Design review of a nanobody against hydantoin racemase

The target is a hydantoin racemase from Actinomycetes, possibly one domain of it: MNTPPTRILYQSFTDPAVHQPYLKRLEAYLAEIAAPGVVYEVRGISPADTQLGRLSELRCGVQSVEGIVAAEAEGFDAVLVGHFQDACLYEARTAVDIPVIGHGEASMLQACMLGGRIGLVTLDPVYLPWHREQIARYGLSSRVVDVRAFRLTPDQAVSAYDDESAYQSIKDTFVSLASTMVQESGVDVVMSAGGLFALLSADDHVEVPGALVANPTLLAVRQAEASVAISRAMGTPVSRGGTFARATQQAVDELLTLVKGTR

The binder starts as this 116-residue nanobody: EVQLVESGGGLVQAGGSLRLSCAASGSIFSESIVGWYRQAPGKQRVVVASITKNGYIYYSNSVKGRFTISRDNAKNTVYLQMNSLKPEDTAVYYCWLKRGVGRDYWGQGTQVTVSS

Folding the sequences together gives this model.
């Protein structure tokens, strides 16, 4: 019997038409850190999430659900939603019978095993209310205790991949914000609320006195791999008895028709 | 335990048609995603088309519009109608079945050869 590798889709909210250098770096990183027998495939969306706010998160999340349904049909063993805001995470779980892992949910839950008080550094203050809602939704208000912002756009963060001076400035800001959270909020684990800085700093030893600097992408990747193993052992990816009750096929078809109609 | 038996492969001229069938033993067919992969010489096995237990259909871009997948749960059988065949479609075609988080099941493969 052939035993093909475990296939995990990394669903990025970036645009393959314009973000190929970032996507190539992400593919290389995932290949480097993948557990033995696991293969990642990265897909983006078009247009990318270049607008900040709730409507953009909704549109991108709905496109992500389409990609997740397709990934199940293609035989992927799991999907990691590679977007810290976890747009449409719960909805996607109702639509498929494979594990769907949220970058934000998974990294925050995993961070709770690394320290008592977690701090987040997000790209822009516009995300602060969204992250506070995520923290409350996941029951983590006593564990993820501080959220600060870089004041960066995604394009500024990506431009630093080829600009050492820009990277050092971003790193200094991260360390400054993290040190403030250690001093003011007793944070002992800090991480970026997203994959952009995590990938940018993956080959660096970013240190913050008094706190572990965690890599949220690494944490989410490990959880996706663990979730494949756990779901295989239990025979199901999630409970269907409540929050993740299985959507009817009509509900799924209606969503997919709407998405295809806008293309 | 599931066994998958393909039929319908063969040699055909470009522009022609073939219909593949795959009969599954056992009781999990109706709860499974079923479909077809293919493997060209020297290349990786890749998905061609699939249909989920709920009726969602996937086609790879290379076959969309030319191939049609269907399933008959009463007969535990999945079909692939292949029209407008091209030499690039030459491959061993494998029937494939997967139930949710469960294991994959594979047929032995059937050769499809498209001559130019």
């Amino acid at each position: 019997m052939n035993t093909p590798p475990t296939r995990i889709l990394y669903q990025s909210f970036t645009d393959p038409a314009v973000h190929q250098p970032y996507l190539k770096r992400l593919e290389a990183y995932l290949a480097e850190i993948a557990a033995p027998g696991v293969v990642y495939e990265v897909r983006g969306i078009s247009p990318a999430d270049t607008q900040l706010g709730r409507l953009s998160e909704l549109r991108c999340g709905v496109q992500s659900v389409e990609g997740i349904v397709a990934a199940e049909a293609e035989g992927f063993d799991a999907v990691l939603v590679g977007h810290f805001q976890d747009a449409c995470l719960y909805e996607a779980r109702t639509a498929v019978d494979i594990p769907v892992i949220g970058h934000g949910e998974a990294s925050m839950l995993q961070a709770c095993m690394l320290g008592g008080r977690i701090g987040l550094v997000t790209l822009d203050p516009v995300y602060l209310p969204w992250h506070r809602e995520q923290i409350a939704r996941y029951g983590l208000s006593s564990r993820v205790v501080d959220v600060r912002a870089f004041r960066l756009t995604p394009d500024q963060a990506v431009s630093a991949y080829d600009d050492e001076s820009a990277y050092q400035s971003i790193k200094d800001t991260f360390v400054s914000l993290a040190s403030t959270m250690v001093q003011e909020s007793g944070v002992d684990v800090v991480m970026s609320a997203g994959g952009l800085f995590a990938l940018l700093s993956a080959d660096d030893h970013v240190e913050v006195p008094g706190a572990l600097v965690a890599n949220p992408t690494l944490l989410a990747v490990r959880q996706a791999e663990a979730s494949v193993a756990i779901s295989r052992a239990m025979g199901t990816p999630v409970s269907r008895g409540g929050t993740f009750a299985r959507a009817t096929q009509q509900a799924v078809d209606e969503l997919l028709t709407l998405v295809k109609g806008t293309r | 335990e599931v066994q998958l038996v393909e039929s319908g492969g063969g040699l055909v001229q470009a522009g022609g048609s073939l219909r593949l069938s795959c009969a599954a033993s056992g009781s999990i067919f109706s709860e499974s995603i079923v479909g077809w992969y293919r493997q060209a010489p020297g290349k990786q096995r890749v998905v061609v088309a699939s249909i989920t237990k709920n009726g969602y259909i996937y086609y790879s871009n290379s076959v969309k519009g030319r191939f049609t997948i269907s399933r008959d749960n009463a007969k535990n059988t999945v079909y692939l109608q292949m029209n407008s065949l091209k030499p690039e479609d030459t491959a061993v075609y494998y029937c494939w079945l997967k139930r949710g988080v469960g294991r994959d099941y594979w047929g032995q493969g059937t050769q499809v050869t498209v001559s130019s």

The site takes in the target's helix around V69 to E74, the loop residues G75 to D77 and D97, and a stretch from S231 to L256. The binder's CDR2 lies mainly against the helix and Q249, while CDR3 reaches G75, D77 and S231 to P237. Numbering is sequential along each chain and follows no antibody scheme. Every structure and every effect on binding here is computed, and none is measured.

The first mutant is Y56->S in CDR2, where the binder's tyrosine rests on target V69, A70, A73 and L256. Scoring the swap suggests much poorer predicted binding than the start, and no reliable pose emerges. Serine is probably too small and polar to cover this hydrophobic patch.

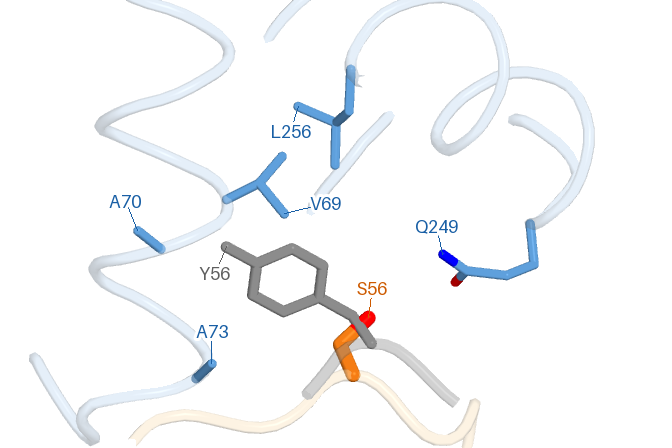
Y56->S beside target V69, A70, A73 and L256, with the old side chain gray, the new one orange and the target's residues blue. In every panel, a dashed line is a polar contact in that particular model; the text follows the consensus of the predictions, so the two can differ.

V101->Y changes a CDR3 valine that lies against target S231, G235, T236 and P237. Relative to the start, it makes the nanobody a far poorer predicted binder, with no dependable placement. The ring may need more room than this part of the target offers.

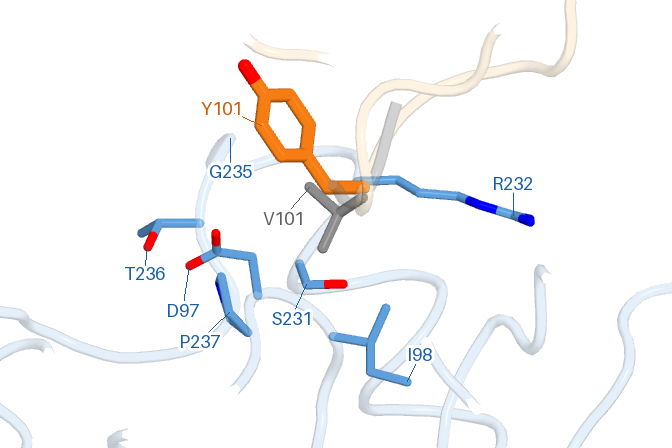
V101->Y with target D97, S231, G235, T236 and P237.

I33->F and Y56->L come together. The binder's I33, in CDR1, touches target E72, and Y56 covers the hydrophobic patch. The predicted binding call is a large loss, and the pose is uncertain. Phenylalanine could crowd E72, or leucine could cover less than the flat ring does, but the pair cannot separate these causes.

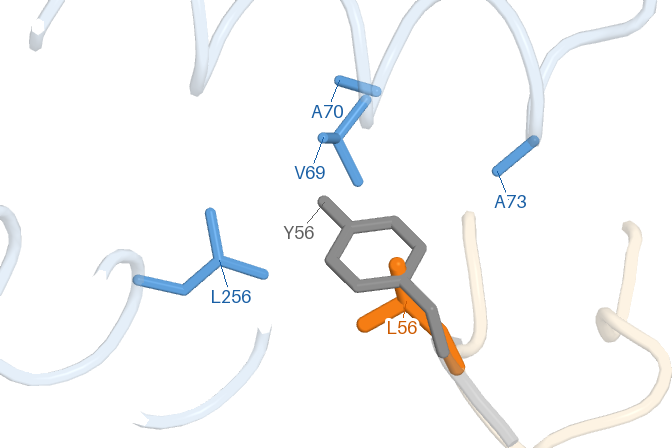
Y56->L with target V69, A70, A73 and L256.

Y58->R and W96->Y replace binder aromatics that lean on target E74 and G75, respectively. The calculation suggests much poorer binding and settles on no clear pose. Arginine might in principle pair with E74, but any such benefit seems outweighed, perhaps by lost ring packing at either position.

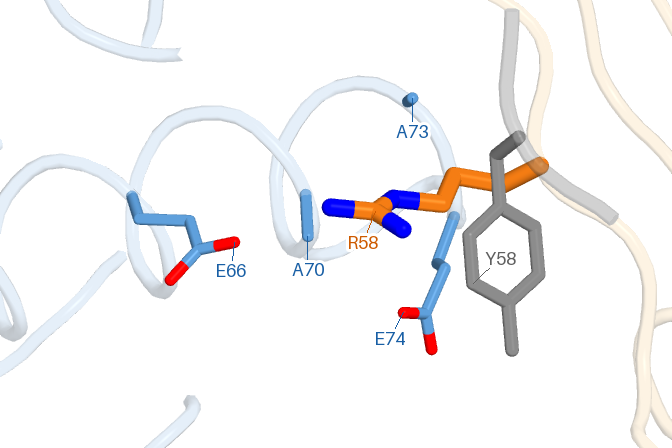
Y58->R with target E66, A70, A73 and E74.

G100->N and V101->I alter neighbors in CDR3. The binder's glycine only grazes target D97 and I98, while the valine sits on S231 and G235 to P237. Compared with the start, the pair gives a far poorer predicted binder that cannot be placed reliably. Both swaps add bulk to a possibly cramped loop, and either could be responsible.

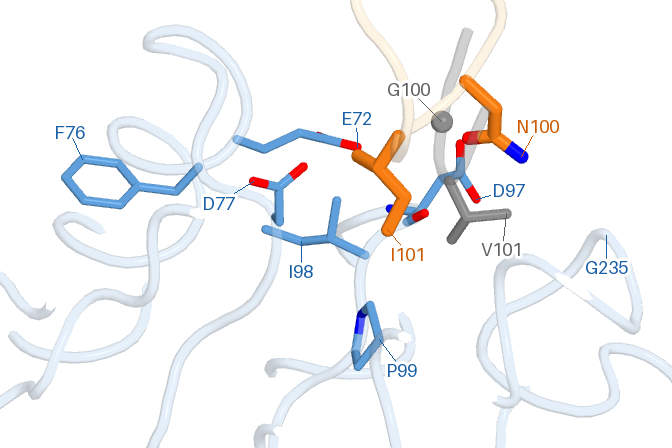
G100->N and V101->I laid onto the earlier design's pose, near target D97, I98, P99 and G235.

N54->R and Y56->R both fall in CDR2, where the binder's N54 touches target Q249 and Y56 lies on the hydrophobic patch. The computed call is a large loss, without a trustworthy pose. One arginine would bring positive charge near target R246 and the other would put it on a nonpolar surface, so both are plausible causes.

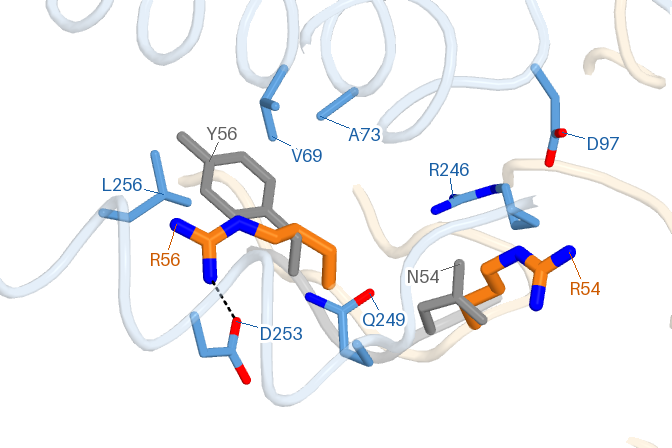
N54->R and Y56->R with target V69, A73, R246, Q249 and L256.

G100->N by itself replaces the binder glycine that skims target D97 and I98. Scoring it suggests much poorer modelled binding, and the complex is ill-defined. Such faint contacts do not explain the drop. Glycine allows backbone angles that other residues resist, which this version of the loop may need.

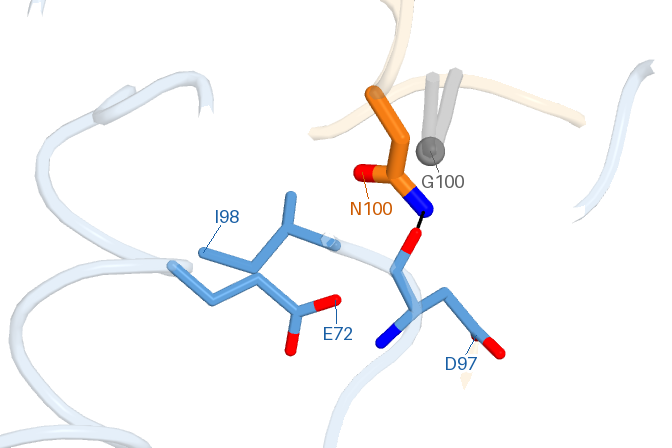
G100->N with target E72, D97 and I98.

I33->V and N54->D change the binder residues touching target E72 and Q249, respectively. Relative to the start, they make the nanobody a better predicted binder, and both are carried forward in the best design so far. V33 touches E72 and A73. D54 keeps the Q249 contact, adds a backbone hydrogen bond to it and forms a salt bridge with target R246. Elsewhere, the binder's V101 picks up P99, and its K53 now sits near the like charge of R246. The salt bridge is an appealing explanation, though the valine may also contribute.

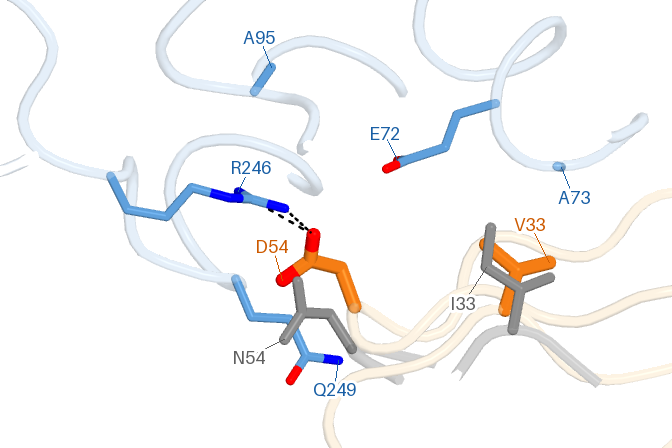
I33->V and N54->D with target E72, A73, R246 and Q249.

On this new background, G100->N replaces the binder glycine lying loosely by target D97 and I98. The predicted call is a large loss, with no settled pose. The changes in CDR1 and CDR2 apparently do nothing to help CDR3 accept asparagine.

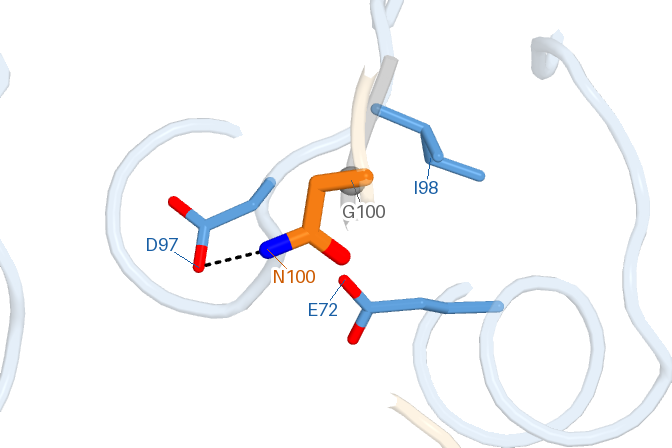
G100->N near target E72, D97 and I98.

K53->R changes a CDR2 lysine that forms a salt bridge with target D97 and lies near R246. Scoring it suggests better predicted binding than the best design so far, and the swap is kept. Arginine retains the salt bridge and now packs against R246, although the like charges remain close. Flat guanidinium groups can stack on one another, which may explain the gain.

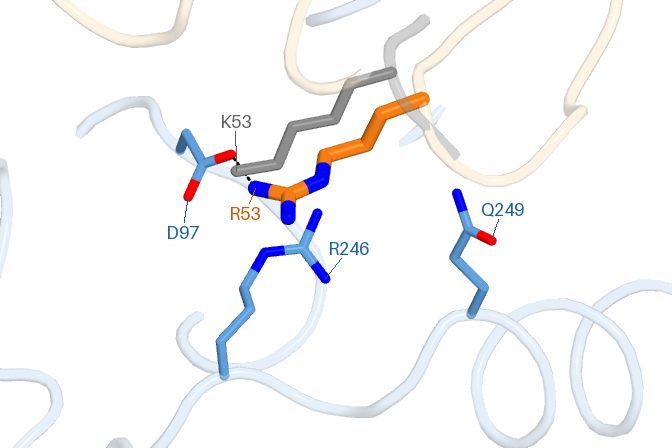
K53->R with target D97, R246 and Q249.

With R53 in place, G100->N is tested at the binder glycine near target D97. Relative to the best design so far, it makes a far poorer predicted binder, and the pose is unreliable. The loop, whose sequence is otherwise that of the start, still seems to need glycine here.

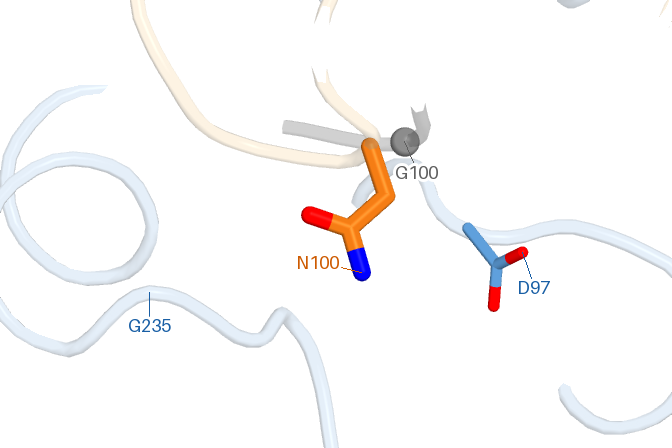
G100->N with target D97 and G235.

S50->T joins Y56->S in CDR2. The binder's S50 hydrogen-bonds to the backbone of target A73, and Y56 covers V69, A70, A73 and L256. The computed binding call is a large loss, with no credible pose. Y56->S did as much alone on the starting design, so this says little about threonine.

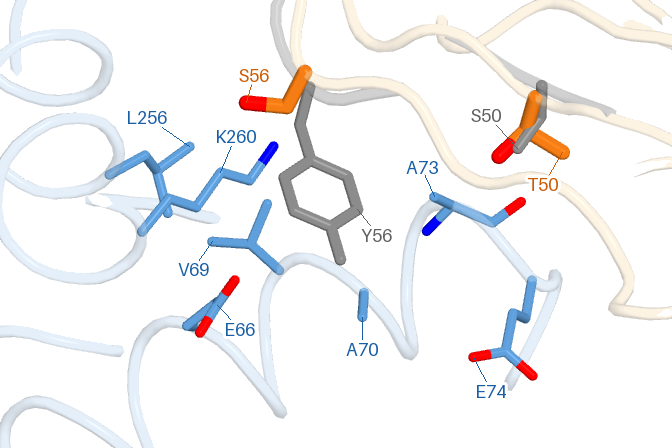
S50->T and Y56->S laid onto the earlier design's pose, with target V69, A70, A73, E74 and L256.

D54->S replaces the binder aspartate that pairs with target R246 and rests on Q249 and V252. The calculation suggests poorer binding than the best design so far, so D54 stays. Serine has a backbone hydrogen bond to Q249 but loses the salt bridge and the packing. Farther off, the binder's V101 loses its contacts with G235 and T236 and a backbone hydrogen bond it had with D97. This single swap supports a role for the aspartate itself, probably through its charge.

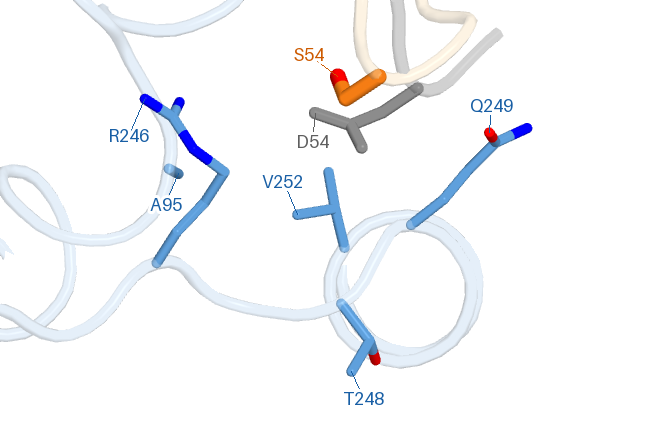
D54->S with target R246, Q249 and V252.

V101->G removes a binder side chain that packs against target P99, S231 and G235 to P237, while its backbone bonds to that of D97. Relative to the best design so far, this makes a better predicted binder, and it is carried forward. G101 gives up the packing, keeps the D97 bond and adds backbone hydrogen bonds to S231 and R232. The binder's K98 also gains packing on G75, and W106 on P4. Losing the side chain probably lets the main chain approach more closely, which fits the poor result with tyrosine.

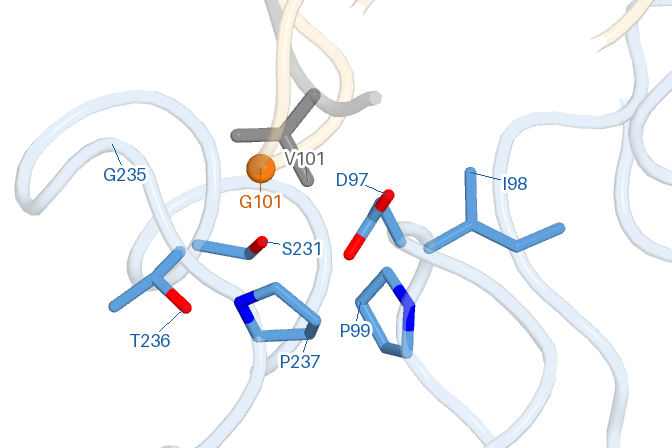
V101->G with target D97, P99, S231, G235, T236 and P237.

G100->F puts a ring on the neighboring binder glycine, which now just brushes target D97, G235 and T236. The predicted call is a large loss, and no pose can be trusted. Even beside G101, the loop may lack room for so large a side chain.

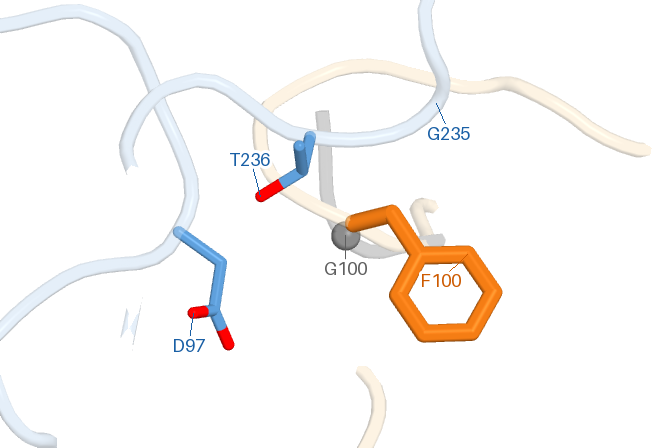
G100->F with target D97, G235 and T236.

S32->G is combined with G100->N. The binder's S32, in CDR1, has no lasting target contact, and G100 is only lightly in touch with D97, G235 and T236. Scoring the pair suggests better predicted binding than the best design so far, and both swaps are kept. G32 has no lasting contact either, and N100 merely grazes S231, R232, G235 and T236. Around them, the binder's G101 trades its backbone bond with D97 for one with G235, R103 bonds to the backbone of R232, and K98 comes near the like charge of R232. Glycine at 101 may supply the flexibility that asparagine at 100 previously took away. S32->G could also matter, however, and neither swap can be credited alone.

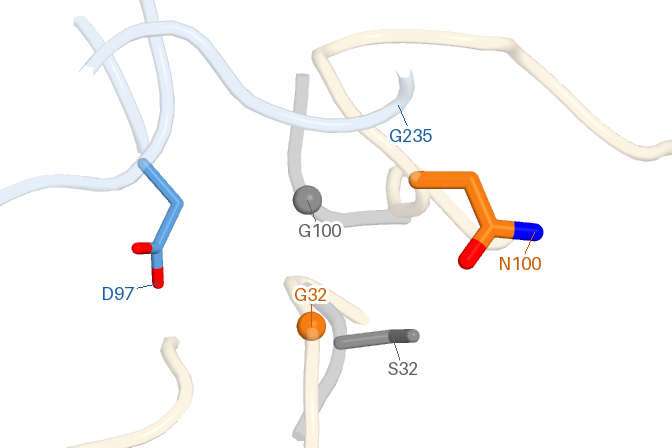
G100->N and S32->G, with target D97 and G235.

Y56->F and N100->W change the binder tyrosine on target V69, A70, A73 and L256 and the asparagine lightly touching S231, R232, G235 and T236. Against the best design so far, they make a far poorer predicted binder with no convincing pose. Tryptophan may crowd the loop as phenylalanine seemed to, so this does not establish that the tyrosine hydroxyl is needed.

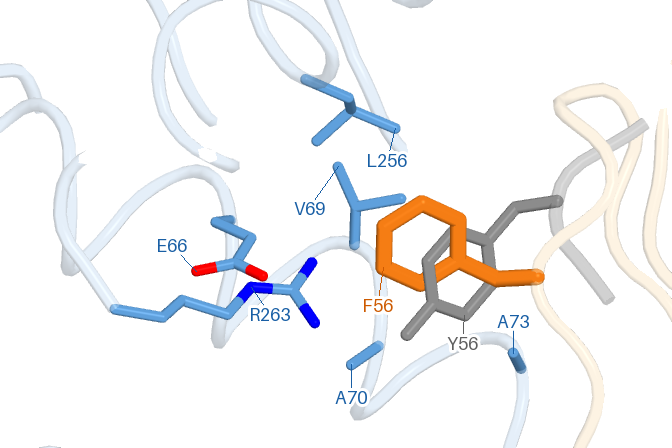
Y56->F with target V69, A70, A73 and L256.

The best design overall carries S32->G, I33->V, K53->R, N54->D, G100->N and V101->G. It is predicted to bind far better than the start, and its modelled interface is well defined.

Its sequence is: EVQLVESGGGLVQAGGSLRLSCAASGSIFSEGVVGWYRQAPGKQRVVVASITRDGYIYYSNSVKGRFTISRDNAKNTVYLQMNSLKPEDTAVYYCWLKRNGGRDYWGQGTQVTVSS

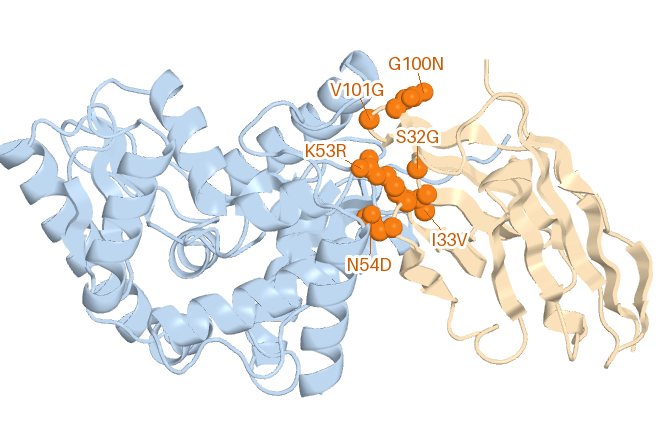
The whole final complex, with the target pale blue, the binder pale orange and the side chains that differ from the start as orange spheres.

Against this target, the predictions favor a CDR2 that combines hydrophobic cover with matched charges. They favor tyrosine at binder position 56, over target V69, A70, A73 and L256. Every mutant that replaced it fared much worse, though only serine was tested alone. They also favor arginine at 53, pairing with target D97 and packing on R246, and aspartate at 54, pairing with R246. The binder's V33, S50, T52, Y58 and W96 hold target E72 to G75, and K98 pairs with D77, but their separate contributions are untested.

In CDR3, the predictions favor glycine at 101, whose backbone, along with the binder's R103, hydrogen-bonds to the target around S231 to G235. Asparagine at 100 is favored only in the company of G101 and G32, and fares badly in every tested design that retains a side chain at 101. The predictions argue against aromatic bulk at 100 or 101, shrinking Y56 to serine, and giving up the acid at 54.